# Reading an antibody interface with a bacterial antitoxin

The starting design is an antibody Fv with no well-defined position on its target, a bacterial antitoxin. Every structure and every effect on binding described here is computed, not measured.

Target sequence: MINISDHIHSDPAILFGKPVIKNTRISVELILEKMADGYTNEDIMSAYPSVNREDLKACLLFASDAVKNEINYHLAAS

Starting design: VH: QVQLVQSGAEVKKPGASVKVSCKASGYTFTEYLIHWVRQAPGQGLEWMGYIFPKNGQTKYNEKFKGKATMTSDTSASTAYMELSSLRSDDTAVYYCARLQLSEYGVEDYWGQGTTVTVSS VL: DIVMTQSPSTLSASVGDRVTITCKASQSVDRFLAWYQQKPGKAPKLLISDASSLESGVPSRFSGSGSGTEFTLTISSLQPDDFATYFCQQDLETPFTFGQGTKLEIK

Predicted complex (target, then binder):
Amino acid sequence: MINISDHIHSDPAILFGKPVIKNTRISVELILEKMADGYTNEDIMSAYPSVNREDLKACLLFASDAVKNEINYHLAAS
Amino acid sequence: QVQLVQSGAEVKKPGASVKVSCKASGYTFTEYLIHWVRQAPGQGLEWMGYIFPKNGQTKYNEKFKGKATMTSDTSASTAYMELSSLRSDDTAVYYCARLQLSEYGVEDYWGQGTTVTVSS
Amino acid sequence: DIVMTQSPSTLSASVGDRVTITCKASQSVDRFLAWYQQKPGKAPKLLISDASSLESGVPSRFSGSGSGTEFTLTISSLQPDDFATYFCQQDLETPFTFGQGTKLEIK
């Protein structure tokens, strides 16, 4: 099992506290947007050579946890 | 207005240490990283690391681990960098900076630089 | 560490010239590339962030382009105030490395 805190970091002084891949400015949000645009793991790792498969899985797990903890989840904003 | 004011020039012998200060004003000191950048005579810029004053968290360029120690005093709005076991190749200008890491296009802010000269 | 390589190391030009400085990264840094200007005895000053975003107060004759591994800084019509040394820096991942610099001299 991947420990999210080994891969994903939040620091208020970096991107105003957005969750990022550790030691980078690559946000979980940026990764998820790439995936939504149809980028494969291989495409993303080619664009960001320091990002590994475990980092990408950690981004998905982080997002999964965020969704689980939200009590009002609506698709009203686009 | 944001201002970073560094301590004055230092001349040291090999083996000594030096502590450079960087006093911040015009903003909430604890909310932004302070980066340290060096420039050896006639050379380019080297990123040394940063400190986050709110919690003292640091990140060092591996090249400077064991050489540099970054600290801060939030009550004085001042960041410090101490260089230990000085050698002649530590001679450089050392800058503190609040660098741009935001998508909002905020201006960077730099100290005036502190010249550290190490000579026998 | 991501190595940033600038070319040329020194560039001689006249007022009014169009000048281009190139920065290459040893691996992709996406758009996370900044350009700084430094005058003798002074601290560096940020000109461009995120490869192409002009910072507030920077003249519009400065422009940046590129992504991935190759980036350019262009000055469309060189002014006397522009003679300085220019550095690129990747700010994607630590250590946030700089290029070696390009000195722009008056011809």
């Amino acid at each position: 099992m991947i420990n999210i805190s080994d891969h994903i970091h939040s620091d208020p002084a970096i991107l105003f506290g957005k969750p990022v891949i550790k030691n980078t400015r690559i946000s979980v949000e940026l990764i998820l947007e790439k995936m939504a645009d149809g980028y494969t793991n291989e495409d993303i790792m080619s664009a960001y050579p320091s990002v590994n498969r475990e980092d990408l899985k950690a981004c998905l797990l982080f997002a999964s946890d965020a969704v689980k903890n939200e009590i009002n989840y609506h698709l009203a904003a686009s | 207005q944001v201002q970073l004011v560094q301590s004055g020039a230092e001349v040291k012998k090999p083996g000594a240490s030096v502590k450079v200060s960087c006093k911040a004003s015009g903003y909430t000191f604890t909310e932004y990283l302070i980066h340290w950048v060096r420039q050896a005579p006639g050379q380019g810029l080297e990123w040394m690391g940063y400190i986050f004053p709110k919690n003292g968290q640091t990140k060092y360029n591996e090249k400077f681990k064991g050489k540099a120690t970054m600290t801060s005093d939030t009550s004085a709005s001042t960041a410090y960098m101490e260089l230990s076991s000085l050698r002649s190749d530590d001679t450089a200008v050392y800058y503190c900076a609040r660098l741009q890491l935001s998508e909002y296009g905020v201006e960077d802010y730099w100290g005036q630089g502190t010249t550290v000269t190490v000579s026998s | 560490d991501i190595v940033m390589t600038q070319s040329p190391s020194t560039l001689s030009a006249s007022v009014g010239d169009r000048v281009t400085i190139t920065c290459k990264a040893s691996q992709s840094v996406d758009r996370f590339l900044a350009w700084y200007q430094q005058k003798p005895g002074k601290a560096p000053k940020l000109l461009i962030s995120d490869a192409s975003s002009l910072e507030s107060g920077v003249p519009s004759r400065f422009s940046g382009s590129g992504s991935g591994t190759e980036f350019t800084l262009t000055i469309s019509s060189l002014q006397p105030d522009d003679f300085a040394t220019y550095f690129c820096q990747q700010d994607l991942e630590t250590p946030f490395t700089f290029g070696q610099g390009t000195k722009l001299e008056i011809k």

H: and L: mark the binder's heavy and light chains, and unprefixed residues belong to the target. Numbering runs sequentially along each chain, not by an antibody convention. Each trial is compared with the parent sequence, the best design up to that point.

## CDR-H2 and the surrounding loops

What does H:K59T + L:D91Y do, removing a charge from both CDR-H2 and CDR-L3 in a parent whose contacts cannot be assigned? Predicted binding is weaker. The variant has no reliable placement either, so contacts offer no explanation.

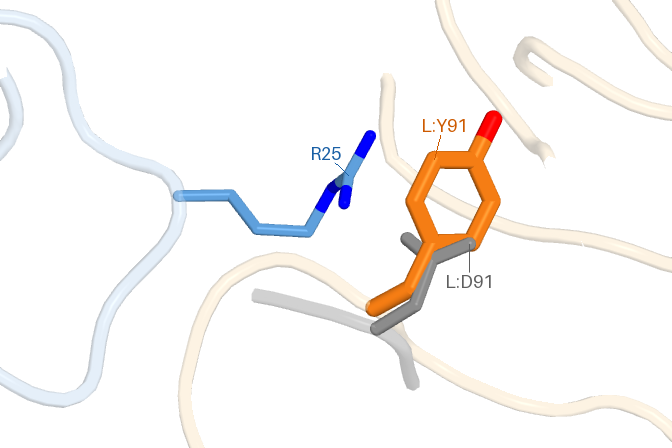
L:D91Y beside Arg25, with the old side chain gray, the new one orange and target residues blue. Only one of the repeated predictions is pictured each time, with dashes for its possible hydrogen bonds; a bond that most other predictions lack is treated as absent in the text.

How does H:Y50L + L:D91S fare, trading an aromatic ring for leucine and an acid for a small hydroxyl side chain? It is a poorer predicted binder. Its position stays uncertain, but both trials so far remove L:Asp91, suggesting that this residue may matter.

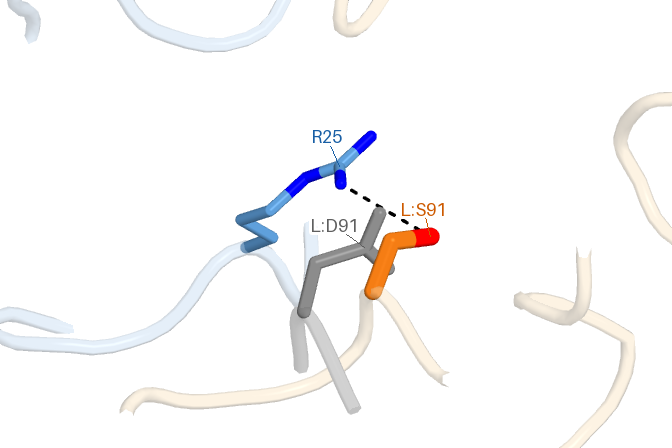
L:D91S is shown with Arg25.

What follows from H:F52I + L:S28T + L:E93M, which removes a ring, adds a methyl group and replaces an acid with a nonpolar chain? Predicted binding is about the same, and the parent sequence stays. No dependable pose emerges, and the substitutions could be neutral or offset one another.

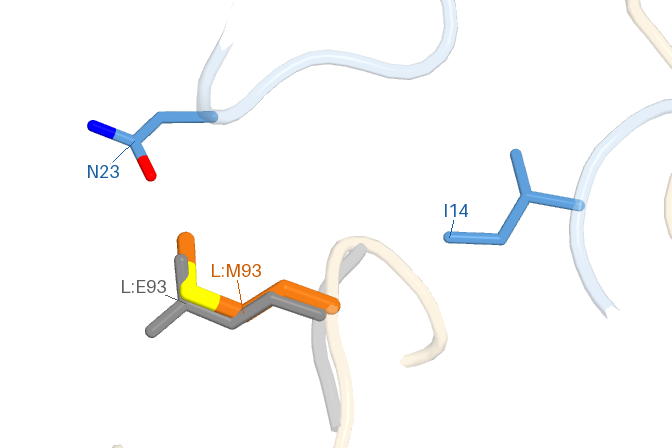
An overlay shows L:E93M with Ile14 and Asn23.

What happens when H:L101D + L:E93T adds an acid to CDR-H3 and takes one from CDR-L3? The pair weakens predicted binding. With the interface unresolved, the cause is unknown.

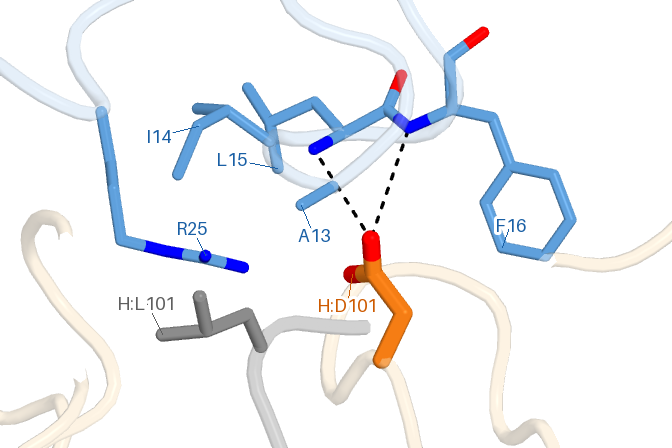
H:L101D is shown with Ala13 through Phe16 and Arg25.

How does L:D30Q + L:D91E compare, lengthening two aspartates while keeping only the second one's charge? It gives a poorer predicted binder, with no settled orientation. Glutamate may be an imperfect stand-in for L:Asp91, though L:D30Q could equally be responsible.

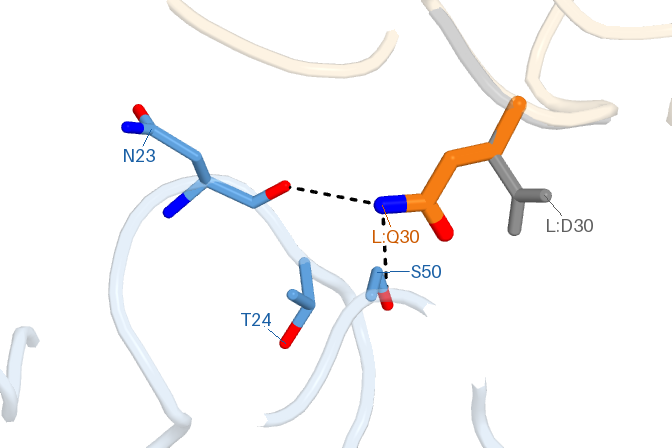
An overlay shows L:D30Q with Asn23, Thr24 and Ser50.

What comes of H:Y50M + H:F52R + L:Q27M, which replaces two CDR-H2 aromatics and a CDR-L1 amide? Predicted binding is weaker, and no trustworthy pose shows why. The starting design remains the parent sequence.

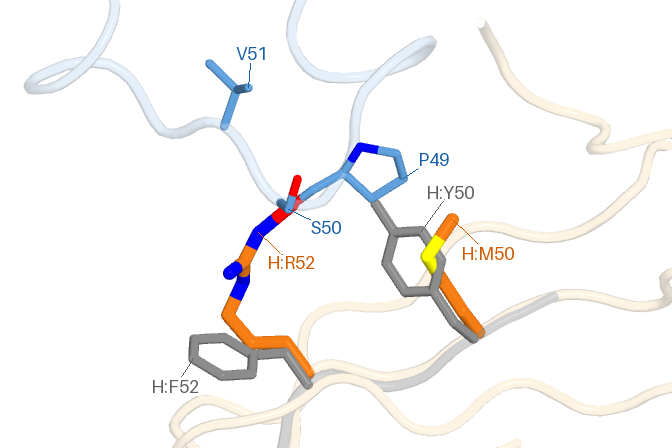
An overlay shows H:Y50M + H:F52R with Pro49, Ser50 and Val51.

## CDR-L1 and CDR-L3

What is the effect of L:V29I + L:R31K + L:F32Y, conservative substitutions at CDR-L1 residues with no assignable contacts? Predicted binding is stronger, and all three enter the parent sequence. The Fv now adopts a defined pose, with L:Tyr32 resting against Arg25, while L:Ile29 and L:Lys31 make no lasting target contact. An aromatic ring suits arginine's flat charged group, but phenylalanine has a ring too, so the gain may come from the added hydroxyl or from a reshaped loop.

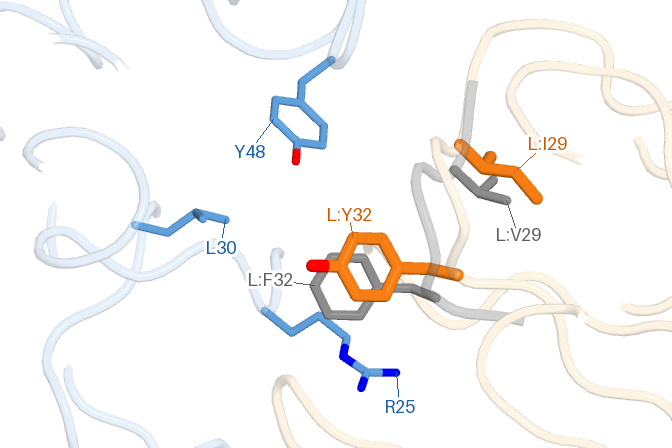
L:V29I + L:F32Y is shown with Arg25, Leu30 and Tyr48.

H:Phe52 lies against Pro12, while L:Leu92 touches Ile26 and Tyr48 and shares a backbone hydrogen bond with Arg25. What does H:F52E + L:L92Q do? It yields a better predicted binder, and both substitutions are kept. H:Glu52 still meets Pro12, but the pose shifts and L:Gln92 lies against Asn23. H:Lys59 trades a hydrogen bond to Asn23 for a salt bridge with Asp11, H:Tyr32 reaches Phe16 and H:Tyr50 reaches Ala13, while L:Gln27 leaves Pro49 and Ser50. The benefit probably reflects a closer fit to the target loop from Asp11 to Phe16.

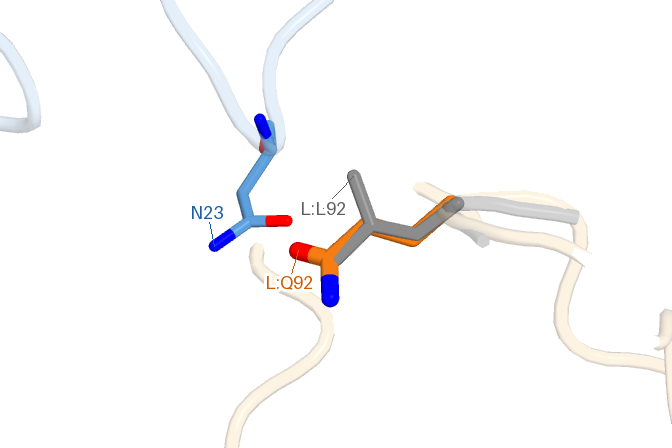
An overlay shows L:L92Q with Asn23.

## CDR-H3 and the charged contacts

H:Lys59 pairs with Asp11, and H:Leu101 rests on Ile14 and Arg25 while its backbone hydrogen-bonds to that of Leu15. How does H:K59R + H:L101N fare? Predicted binding is far weaker, and the pose becomes uncertain. Arginine keeps the charge but may fit Asp11 differently; its effect cannot be separated here from the asparagine's.

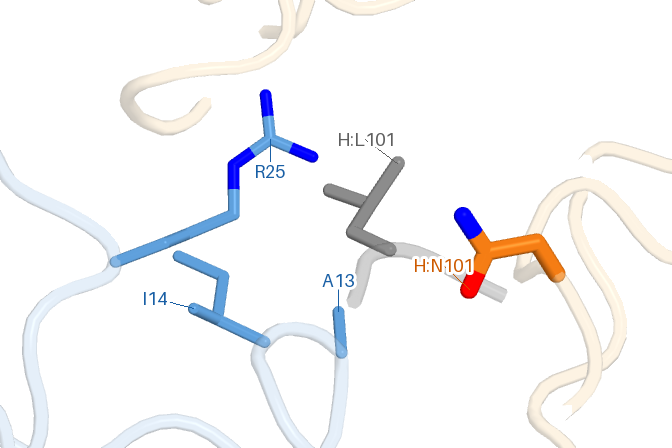
An overlay shows H:L101N with Ala13, Ile14 and Arg25.

H:Tyr32 and H:Gln100 both lie against Phe16, so what follows from H:Y32I + H:Q100K? The result is a much poorer predicted binder, without a reliable placement. Losing an aromatic partner and adding a charge beside the nonpolar ring plausibly spoils this patch.

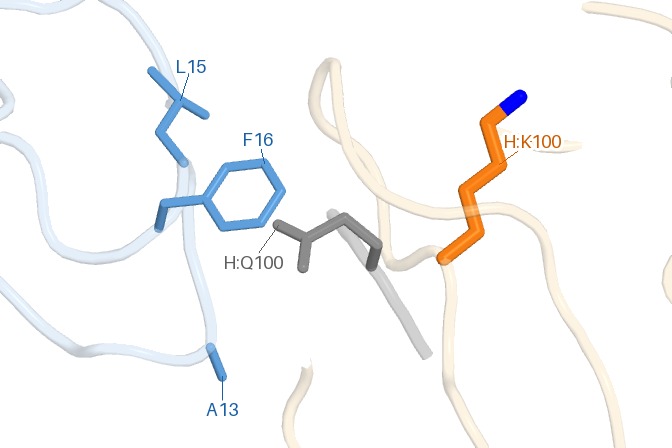
An overlay shows H:Q100K with Ala13, Leu15 and Phe16.

H:Ser102 only grazes Leu15 and Arg25, and H:Val106 just brushes Arg25. What happens with H:S102Y + H:V106Y? Predicted binding weakens. The Fv no longer settles in a clear position, perhaps because two large rings crowd CDR-H3 or change its shape.

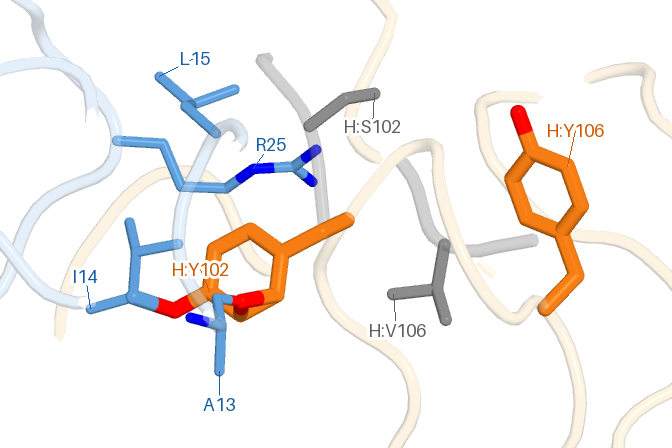
H:S102Y + H:V106Y is shown with Ala13, Ile14, Leu15 and Arg25.

L:Asp30 lightly touches Ser50, and L:Asp91 forms a salt bridge with Arg25. How does L:D30H + L:D91Y compare? It is a far poorer predicted binder, with an unresolved pose. Tyrosine cannot balance Arg25's positive charge, making the lost salt bridge a likely cause, although the histidine may contribute.

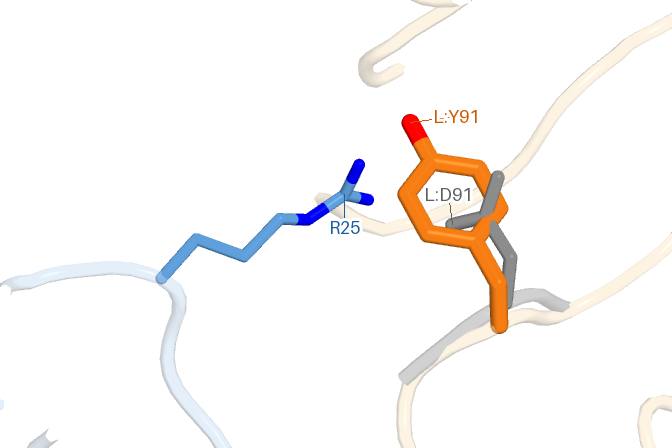
An overlay shows L:D91Y with Arg25.

What does H:K59R + H:L101N + L:E93T do, altering Asp11's lysine partner, the leucine on Ile14 and Arg25, and a glutamate that skims Asn23? Predicted binding is much weaker than the parent's, and no dependable pose remains. Adding L:E93T does not rescue the heavy-chain pair.

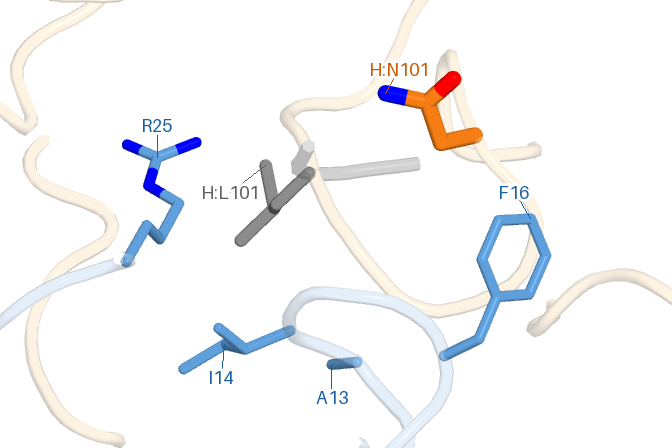
An overlay shows H:L101N with Ala13, Ile14, Phe16 and Arg25.

## Along the loop from Pro12 to Phe16

H:Leu101 contacts Ile14, Leu15 and Arg25, while L:Tyr32 rests on Thr24 and Arg25 and hydrogen-bonds to the Arg25 backbone. What comes of H:L101T + L:Y32F? The variant is a poorer predicted binder. H:Thr101 hydrogen-bonds to the backbone of Ala13 and Leu15 and still touches Arg25; H:Glu103 gains a salt bridge with Lys18, and L:Phe96 meets Ile14. L:Phe32 keeps the packing but lacks the hydroxyl for the hydrogen bond, a loss that may outweigh these additions.

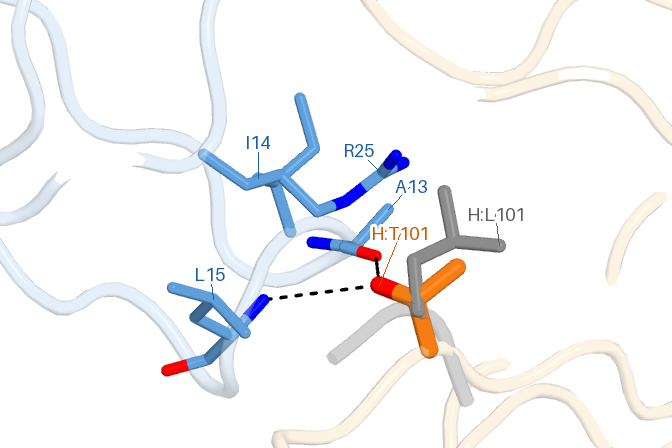
H:L101T is shown with Ala13, Ile14, Leu15 and Arg25.

With H:Leu101 making those same contacts and H:Asp108 having no lasting target partner, how does H:L101N + H:D108T fare? Predicted binding is far stronger, and this becomes the parent sequence. H:Asn101 hydrogen-bonds to the backbone of Ala13 and Leu15 and lies against Arg25. H:Ser102 meets Phe16, H:Glu103 pairs with Lys18, and L:Gln92 swaps packing against Asn23 for a hydrogen bond to its backbone, while L:Tyr32 leaves Thr24.

A short amide can both donate and accept hydrogen bonds, which probably suits this exposed backbone. Yet asparagine also appeared in two much poorer predicted binders, both carrying H:K59R. That arginine may have been harmful, or H:D108T may help indirectly by shaping CDR-H3, so the credit belongs to the pair.

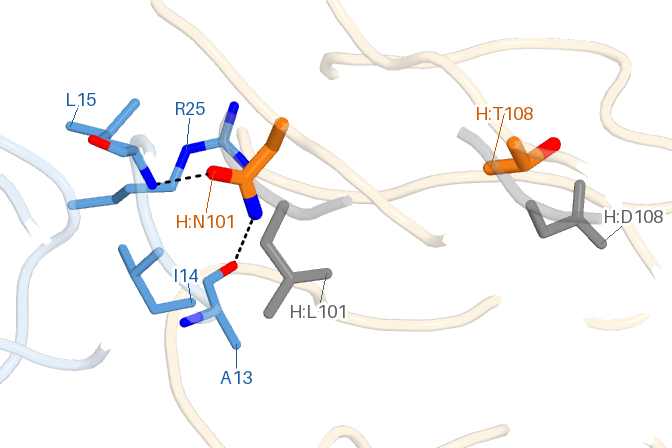
H:L101N + H:D108T is shown with Ala13, Ile14, Leu15 and Arg25.

H:Asn101 bonds to the Ala13 and Leu15 backbone, and L:Gln92 bonds to the Asn23 backbone and touches Thr24. What is the effect of H:N101W + L:Q92F? It makes a much poorer predicted binder. H:Trp101 bonds to Ala13 and Leu15 through its own backbone and lies against Ala13, Ile14 and Arg25. L:Phe92 touches Asn23, and H:Gln100 gains contacts with Pro12 and Ala13. However, H:Ser102 leaves Phe16, and the salt bridges from H:Glu103 to Lys18 and from L:Asp50 to Arg25 disappear. The bulky rings seem to gain packing at the expense of more valuable polar contacts.

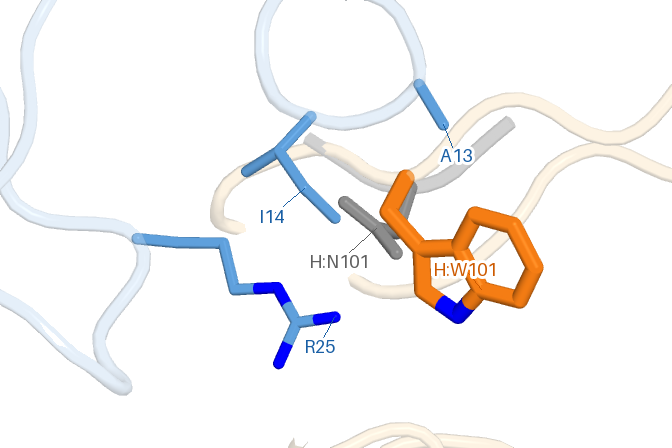
An overlay shows H:N101W with Ala13, Ile14 and Arg25.

H:Leu33 sits against Pro12 and Ala13, and H:Ser102 against Phe16. What happens with H:L33K + H:S102N? Predicted binding is far weaker, and the placement becomes unreliable. Burying a lysine against nonpolar residues is a likely cost, and the larger asparagine may also fit poorly.

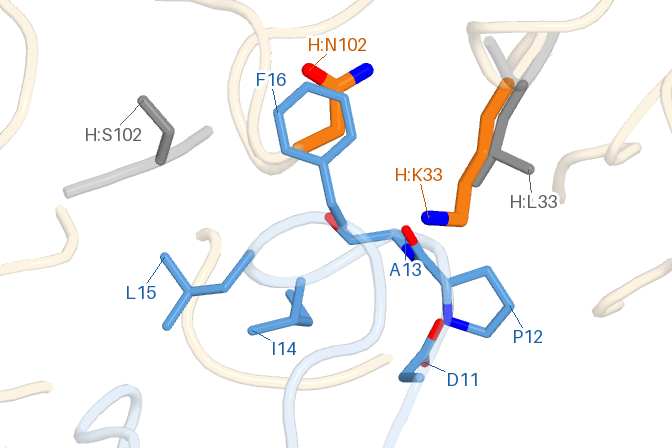
An overlay shows H:L33K + H:S102N with Asp11 through Phe16.

## What the target asks of a binder

The best design overall carries H:F52E + H:L101N + H:D108T + L:V29I + L:R31K + L:F32Y + L:L92Q. It is a far better predicted binder than the start, with a well-defined modelled interface.

Final design: VH: QVQLVQSGAEVKKPGASVKVSCKASGYTFTEYLIHWVRQAPGQGLEWMGYIEPKNGQTKYNEKFKGKATMTSDTSASTAYMELSSLRSDDTAVYYCARLQNSEYGVETYWGQGTTVTVSS VL: DIVMTQSPSTLSASVGDRVTITCKASQSIDKYLAWYQQKPGKAPKLLISDASSLESGVPSRFSGSGSGTEFTLTISSLQPDDFATYFCQQDQETPFTFGQGTKLEIK

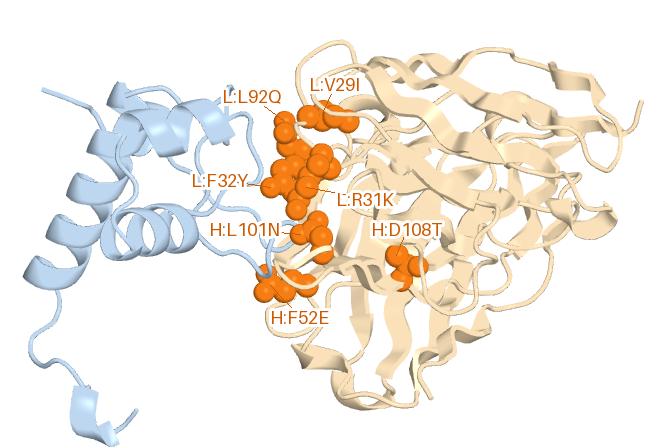
The whole final complex shows the target in pale blue and the binder in pale orange, with side chains that differ from the start as orange spheres.

The predictions favor a binder that holds both Arg25 and the loop from Asp11 to Phe16. Around Arg25, they favor acids at L:Asp50 and L:Asp91 and a hydroxyl-bearing ring at L:Tyr32. Amides at H:Asn101 and L:Gln92 suit the target's exposed backbone.

The loop's nonpolar side chains are covered by H:Leu33 and H:Tyr50 at Pro12 and Ala13, by L:Phe96 at Ala13 and Ile14, and by uncharged H:Tyr32, H:Gln100 and H:Ser102 at Phe16. Complementary charges flank this patch: H:Lys59 meets Asp11, supported by hydrogen bonds from H:Tyr50 and L:Thr94, and H:Glu103 meets Lys18.

The predictions disfavor replacing L:Asp91 or H:Lys59, even with the same charge, and removing the hydroxyl of L:Tyr32. They also disfavor lysine beside the nonpolar patch and large rings in the middle of CDR-H3. Because every trial combined substitutions, each single-position preference remains an inference.